# Mutating a minibinder against a phage tail protein

The target is a phage tail protein, or possibly one domain of it.

Target sequence: MFAAKSTCGFYDPSFQQCIPDDAVEITADEHMVLLEGQGKGKLISWGDDGYPFLTEMPAPSPEQLATVERAWRDSRLSATDSVVARHRDEQEEALGTTLTSEQYVELQTYRRTLRNWPEAGGFPLSEHRPPAPTWLSTLPQ

Starting binder: SRVARVVELFRNSEGLSLSEMQSIIKKILPKPPSEEERRELMKEVEPIVVKKGSPSLNMAQSYILYLFPKQQKEKEAQ

In silico complex, binder last:
């Protein structure tokens, strides 16, 4: 088995003919260790001698985390749009509402906190996400 | 055939990450390729990997030929 820094790739001479000039020979066991490590989320890096080895993946950048957290926030706003619309329709019909007035205030407070999530001091750390009202998960439909 | 579907994945791999390719491979092949299928994949996939020169395709080839079969053998040996 061969590994090539120039292509970040592995080559088996038993069926591959185009092996890069900088390729170094590794054992089948070494190749498997590298594949298993990458499958577990480790990074394959190449040394100055051209040999591959495993390293830990770098932590996500704040920018990458921010992208994820904005998408999460938008999803939560979208998921609650129908709850707001239903409450408003029920008020117009004057037949009683699924949410109490206190629950509707909590929902609107939650949605305001979501809209402001990118400005919060804990952003973009997912452990500091605005908590949903506990009753929101128990709504029918 | 399921080998033909894997070959088409490699041909149409533009913009796919290694993880995305592995996920699709597992859907096409719930169990690893047989020895005959492995030999067919060696013949049919290698030209595509060479032509495109993508590190992700090279790694996806290694996954299906070596890693996936080994993982299944280990799971069955328990």
């Amino acid at each position: 088995m061969f590994a090539a820094k120039s292509t970040c790739g592995f080559y088996d001479p038993s069926f591959q003919q185009c092996i890069p000039d900088d390729a170094v020979e590794i054992t089948a066991d070494e190749h498997m260790v590298l594949l298993e490590g990458q499958g577990k989320g480790k990074l394959i890096s190449w040394g100055d001698d051209g040999y591959p080895f495993l390293t830990e993946m770098p932590a996500p950048s704040p920018e990458q985390l921010a992208t994820v957290e904005r998408a999460w926030r938008d999803s939560r706003l979208s998921a609650t749009d129908s709850v707001v619309a239903r409450h408003r329709d029920e008020q117009e019909e004057a037949l009683g509402t699924t949410l109490t007035s206190e629950q509707y205030v909590e929902l609107q407070t939650y949605r305001r906190t979501l809209r402001n999530w990118p400005e919060a001091g804990g952003f973009p750390l997912s452990e500091h996400r605005p908590p949903a009202p506990t009753w929101l998960s128990t709504l029918p439909q | 055939s399921r080998v033909a579907r894997v070959v088409e994945l490699f041909r149409n791999s533009e913009g796919l990450s290694l993880s995305e390719m592995q996920s699709i491979i597992k859907k096409i092949l719930p169990k690893p390729p047989s020895e005959e299928e492995r030999r067919e994949l060696m013949k049919e996939v290698e030209p595509i990997v060479v032509k495109k020169g993508s590190p992700s395709l090279n790694m996806a080839q290694s996954y299906i030929l070596y890693l996936f079969p080994k993982q299944q053998k280990e799971k069955e040996a328990q």

All structures and effects on binding described here come from computational prediction, not measurement.

## Helix 4 and the loop before helix 3

The first trial makes the mutation S62R in the binder's helix 4, and predicted binding is reduced. The small serine rests against target L35, whereas the arginine variant cannot be placed reliably on the target. A long, charged side chain probably does not fit this spot.

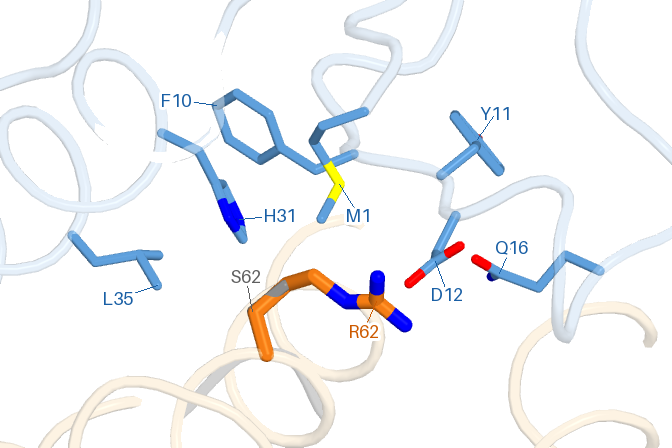
S62R near target F10, H31 and L35, with the old side chain gray, the new one orange and target residues blue. These views use one predicted model apiece and draw its polar contacts as dashes; some don't hold up in repeat predictions, and the text doesn't count them.

With P33V, in a binder loop, the modelled interaction gets much weaker. The proline has no stable target contact, yet the variant has no dependable binding pose. Contacts do not explain this, though the rigid proline may help shape the loop.

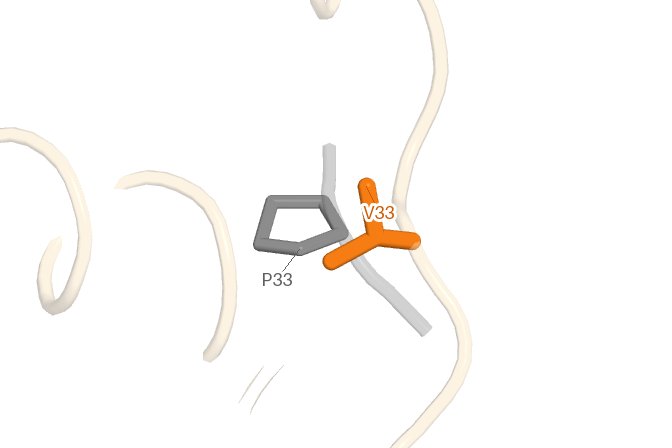
P33V laid onto the earlier design's pose, with no target residue close enough to draw.

Y66W, in helix 4, is expected to reduce affinity. The tyrosine lies against target M1 and H31 and hydrogen-bonds to D12, while with tryptophan the pose becomes uncertain. The larger ring, which lacks a hydroxyl, may suit neither the space nor the polar partner.

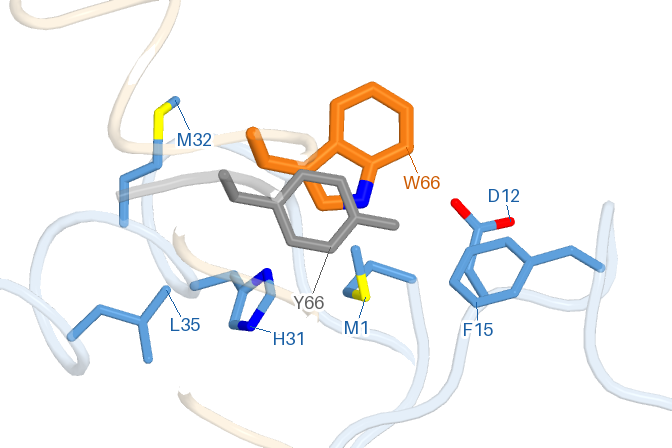
Y66W beside target M1, D12 and H31.

The next trial combines V7A/K31S/P69Y. The modelled interface improves, and this variant becomes the baseline. Binder positions 7 (helix 1) and 31 (a loop) form no lasting target contact before or after. In helix 4, P69 forms none either, but Y69 packs against target A28 and M32 and hydrogen-bonds to D29.

The pose also shifts. Binder R39 gains contact with target F15, and M42 with Q16. Binder E46 gives up F15 and trades its hydrogen bond to target Q16 for one to the Q17 backbone, while binder N58 leaves target G9. Replacing a helix-disrupting proline with an aromatic ring is a plausible source of the gain, but none of these mutations is tested alone.

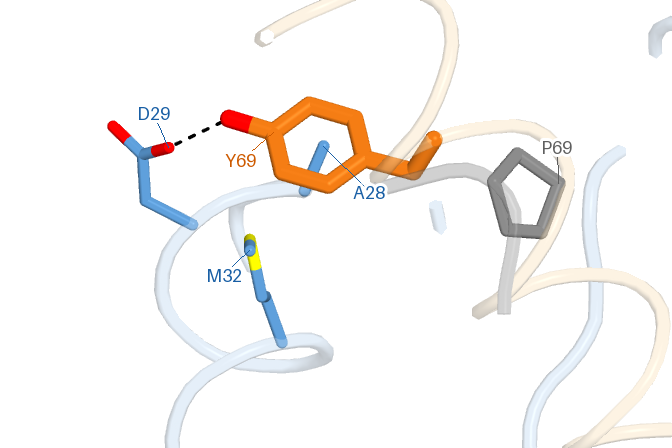
P69Y with target A28, D29 and M32, the old binder laid onto the new pose.

## Helix 3 and the target loop around F15

R38K, in helix 3, improves predicted binding and is carried forward. The arginine only grazes target F15, whereas the lysine settles against it, although binder L65 loses its own F15 contact. Lysine's slimmer chain may lie more easily along the ring.

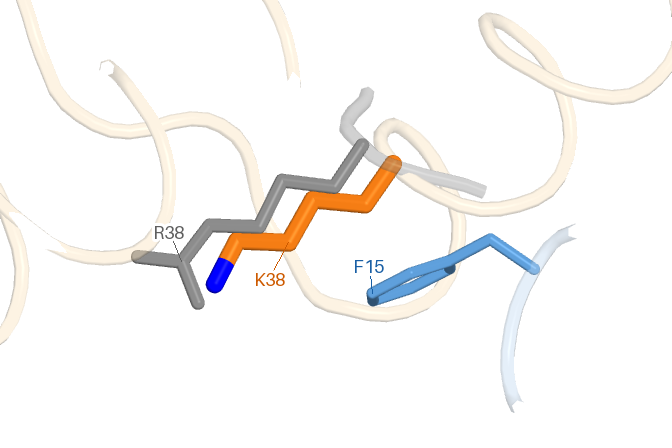
R38K next to target F15.

For V50L, further along helix 3, predicted binding is about unchanged, so V50 stays. Either hydrophobic side chain touches target C18, and with leucine, binder E46 stops packing there. The extra bulk appears to bring no net benefit.

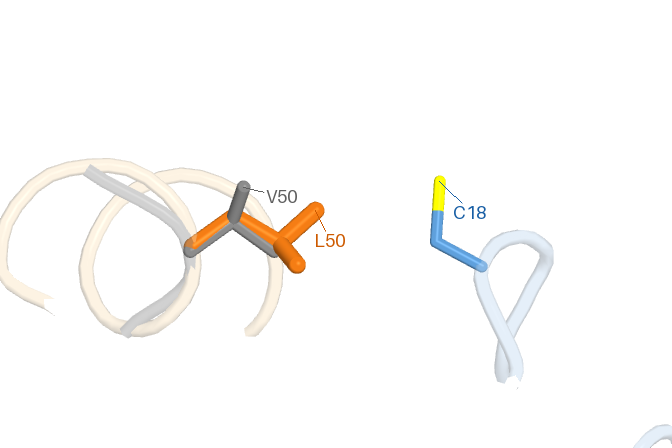
V50L next to target C18.

The modelled interaction gets weaker with E46V. This helix 3 glutamate packs against target Q16 and C18 and hydrogen-bonds to the backbone of Q17 and C18. Valine, short and nonpolar, keeps only the Q16 contact. Binder V50 also loses C18, and L65's return to target F15 does not make up the difference.

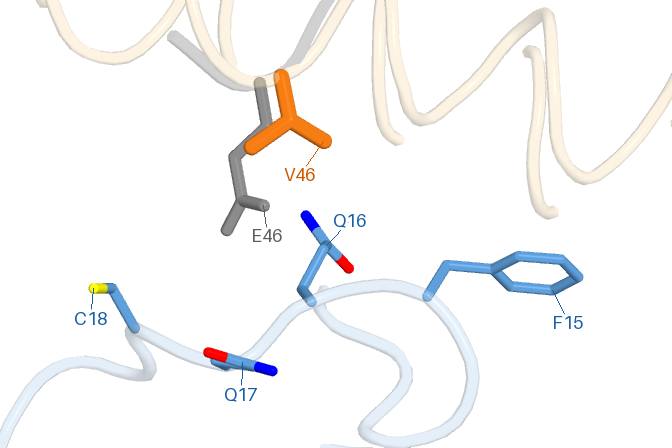
E46V beside target Q16, Q17 and C18.

E46K/Q61L/F68W is far inferior to the baseline by the score, and no reliable pose emerges. Lysine cannot accept backbone hydrogen bonds as glutamate can. In helix 4, leucine replaces a glutamine that brushes target Y11 and Q16, and tryptophan enlarges a ring that rests on target F15. The loss cannot be assigned to any one mutation.

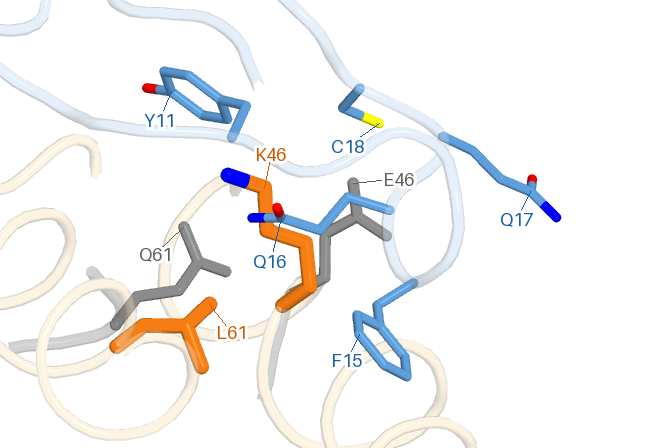
E46K and Q61L laid onto the earlier design's pose, near target Y11, F15, Q16, Q17 and C18.

## Helix 4 at target F10, and the binder's loop

M59F, in helix 4, is expected to reduce affinity sharply. The methionine reaches target F10, L35, Q38 and I44, while phenylalanine retains only L35 and Q38. A flexible chain can probably follow this largely hydrophobic surface where a rigid ring cannot.

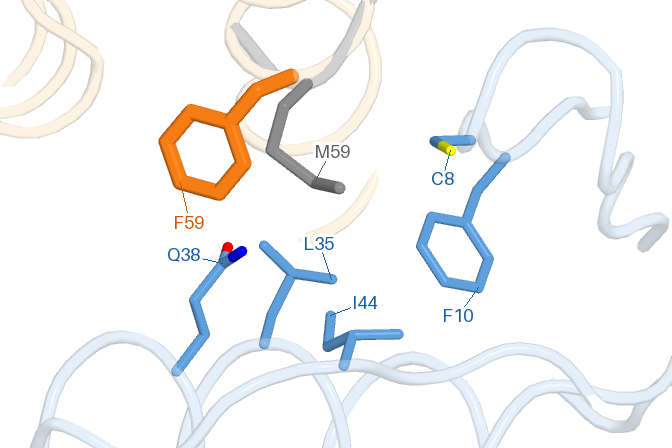
M59F among target F10, L35, Q38 and I44.

With the loop mutation P30S, the modelled interaction gets stronger, and the serine joins the baseline. Neither residue has a steady contact with the target, but binder L65 regains target F15. That contact also returns with E46V, so it is no guarantee of improvement. The effect is presumably indirect, perhaps through a more flexible loop.

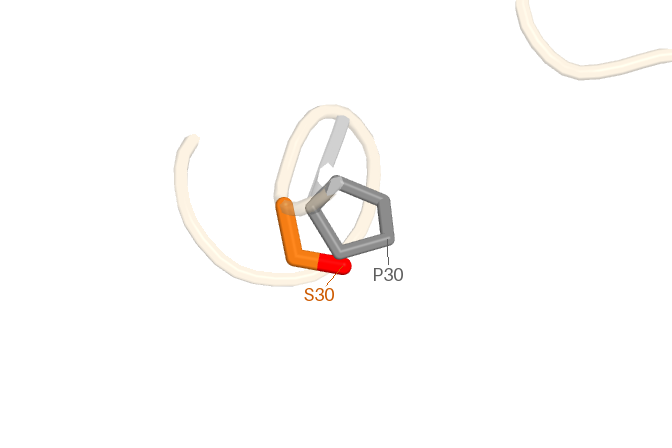
P30S, with no target residue close enough to draw.

## Polar positions in helices 2 and 3

E46S reduces predicted binding. Serine loses the glutamate's packing on target Q16 and C18 along with its backbone hydrogen bonds, and binder V50 again comes away from C18. A hydroxyl can form hydrogen bonds, but this one seems too close to the helix to reach.

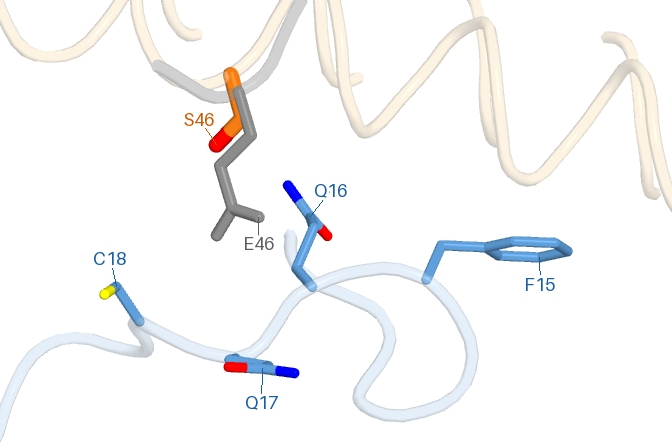
E46S near target Q16, Q17 and C18.

Q22N, in helix 2, leaves the modelled interaction about as strong as before and is not kept. The glutamine only skims target Q38, and the shorter asparagine makes no steady contact. So marginal a touch appears to contribute little.

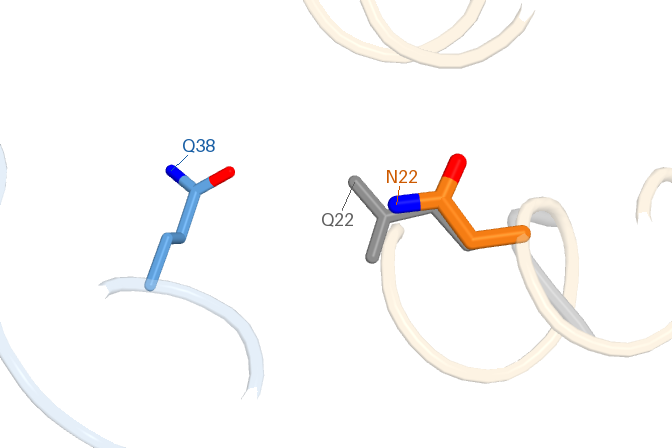
Q22N near target Q38.

Next door, S23E is level with the baseline by the score, so S23 remains. Neither side chain engages the target. A hydrogen bond appears between binder Q61 and target Q16, without an evident predicted benefit.

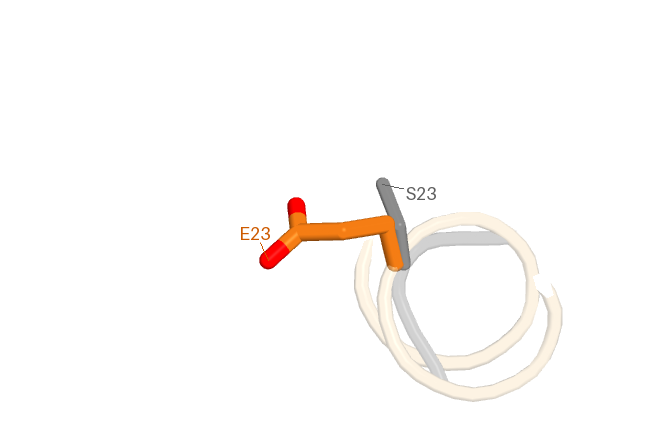
S23E, with no target residue close enough to draw.

Predicted binding is essentially unchanged by R39Q in helix 3, and the baseline keeps arginine. Both residues hydrogen-bond to the backbone of target S14 and lie against F15. This suggests that the position can do its job without a positive charge.

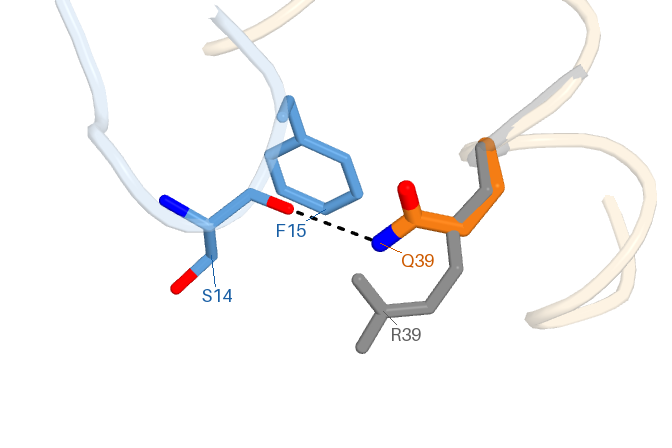
R39Q beside target S14 and F15.

## Helices 3 and 4 across the interface

The modelled interface deteriorates with M59Q. In the current baseline, the methionine packs against target F10 and Q38, whereas glutamine makes only glancing contact with C8 and Q38. Glutamine is similar in length but polar, and like phenylalanine it loses F10. The site therefore seems to need both flexibility and hydrophobicity.

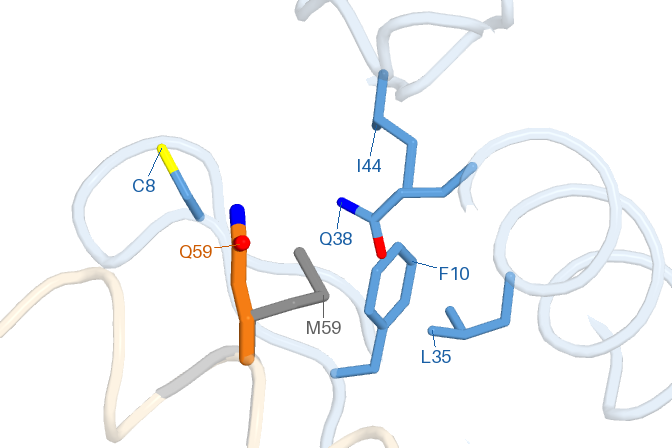
M59Q among target C8, F10 and Q38.

E46N is expected to reduce affinity. Asparagine just brushes target Q16, the backbone hydrogen bonds to Q17 and C18 disappear, and binder V50 loses target C18. Valine, serine and asparagine are all shorter than glutamate and uncharged, so reach, charge or both may matter.

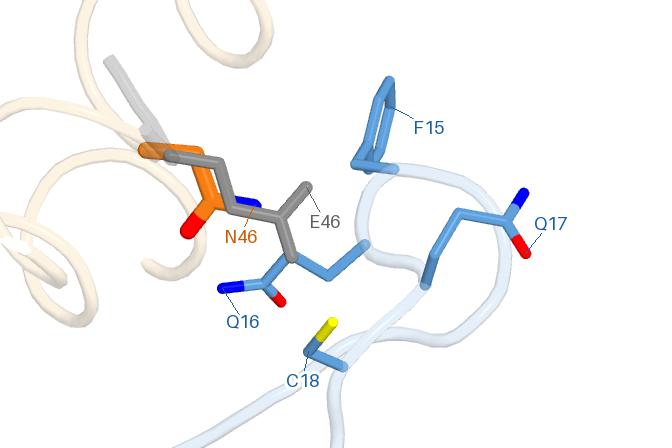
E46N near target Q16, Q17 and C18.

K70R, in helix 4, makes no appreciable difference to predicted binding and is not adopted. Arginine packs against target M32, which the lysine scarcely reaches. Closer contact at this position does not translate into a better prediction.

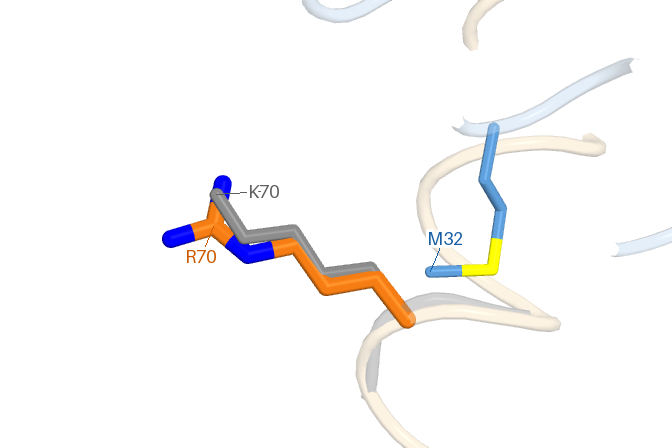
K70R next to target M32.

## What the target asks of a binder

The best design carries V7A/P30S/K31S/R38K/P69Y. It is far superior to the starting binder by the score, and its interface is predicted with confidence.

Best design: SRVARVAELFRNSEGLSLSEMQSIIKKILSSPPSEEEKRELMKEVEPIVVKKGSPSLNMAQSYILYLFYKQQKEKEAQ

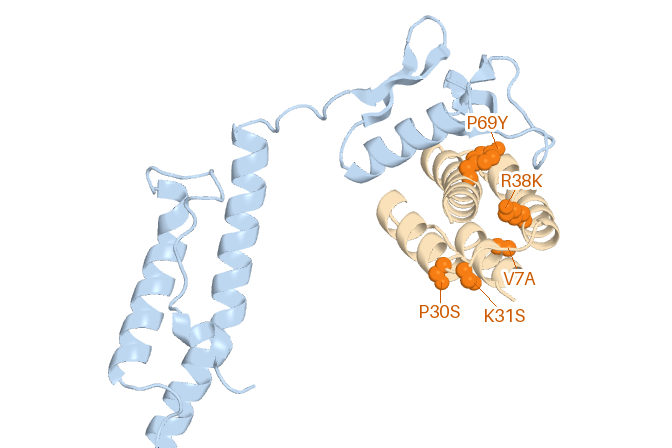
The whole final complex, with the target pale blue, the binder pale orange and side chains that differ from the start as orange spheres.

The predictions favor surrounding target F15 with aromatic rings and long aliphatic segments, supplied here by binder K38, R39, M42, L65 and F68. Lysine is preferred to arginine at binder position 38, while either arginine or glutamine serves at 39. Along the same target loop, they favor glutamate at binder position 46 to reach the backbone of Q17 and C18, with valine or leucine at 50 against C18.

On helix 4, they favor a flexible, hydrophobic methionine at 59 against target F10, and a small serine at 62, which now hydrogen-bonds to the F10 backbone. Binder N58 bonds to the backbone of target T7. Tyrosines offer both packing and hydrogen bonding, with partners that have changed as the design evolved. Binder Y66 now covers target M32, L35 and E36 and bonds to E36, while Y69 covers M1, A28, H31 and M32 and bonds to D12. Binder K73 adds a salt bridge to target D29.

The predictions argue against short, uncharged residues at binder position 46 and against phenylalanine or glutamine at 59. Arginine at 62 and tryptophan at 66 are also disfavored, at least in the starting design. The substitutions tried at 22, 23 and 70 matter little. Loop prolines need individual testing even when they make no target contact, since the predictions favor serine at 30 but proline over valine at 33.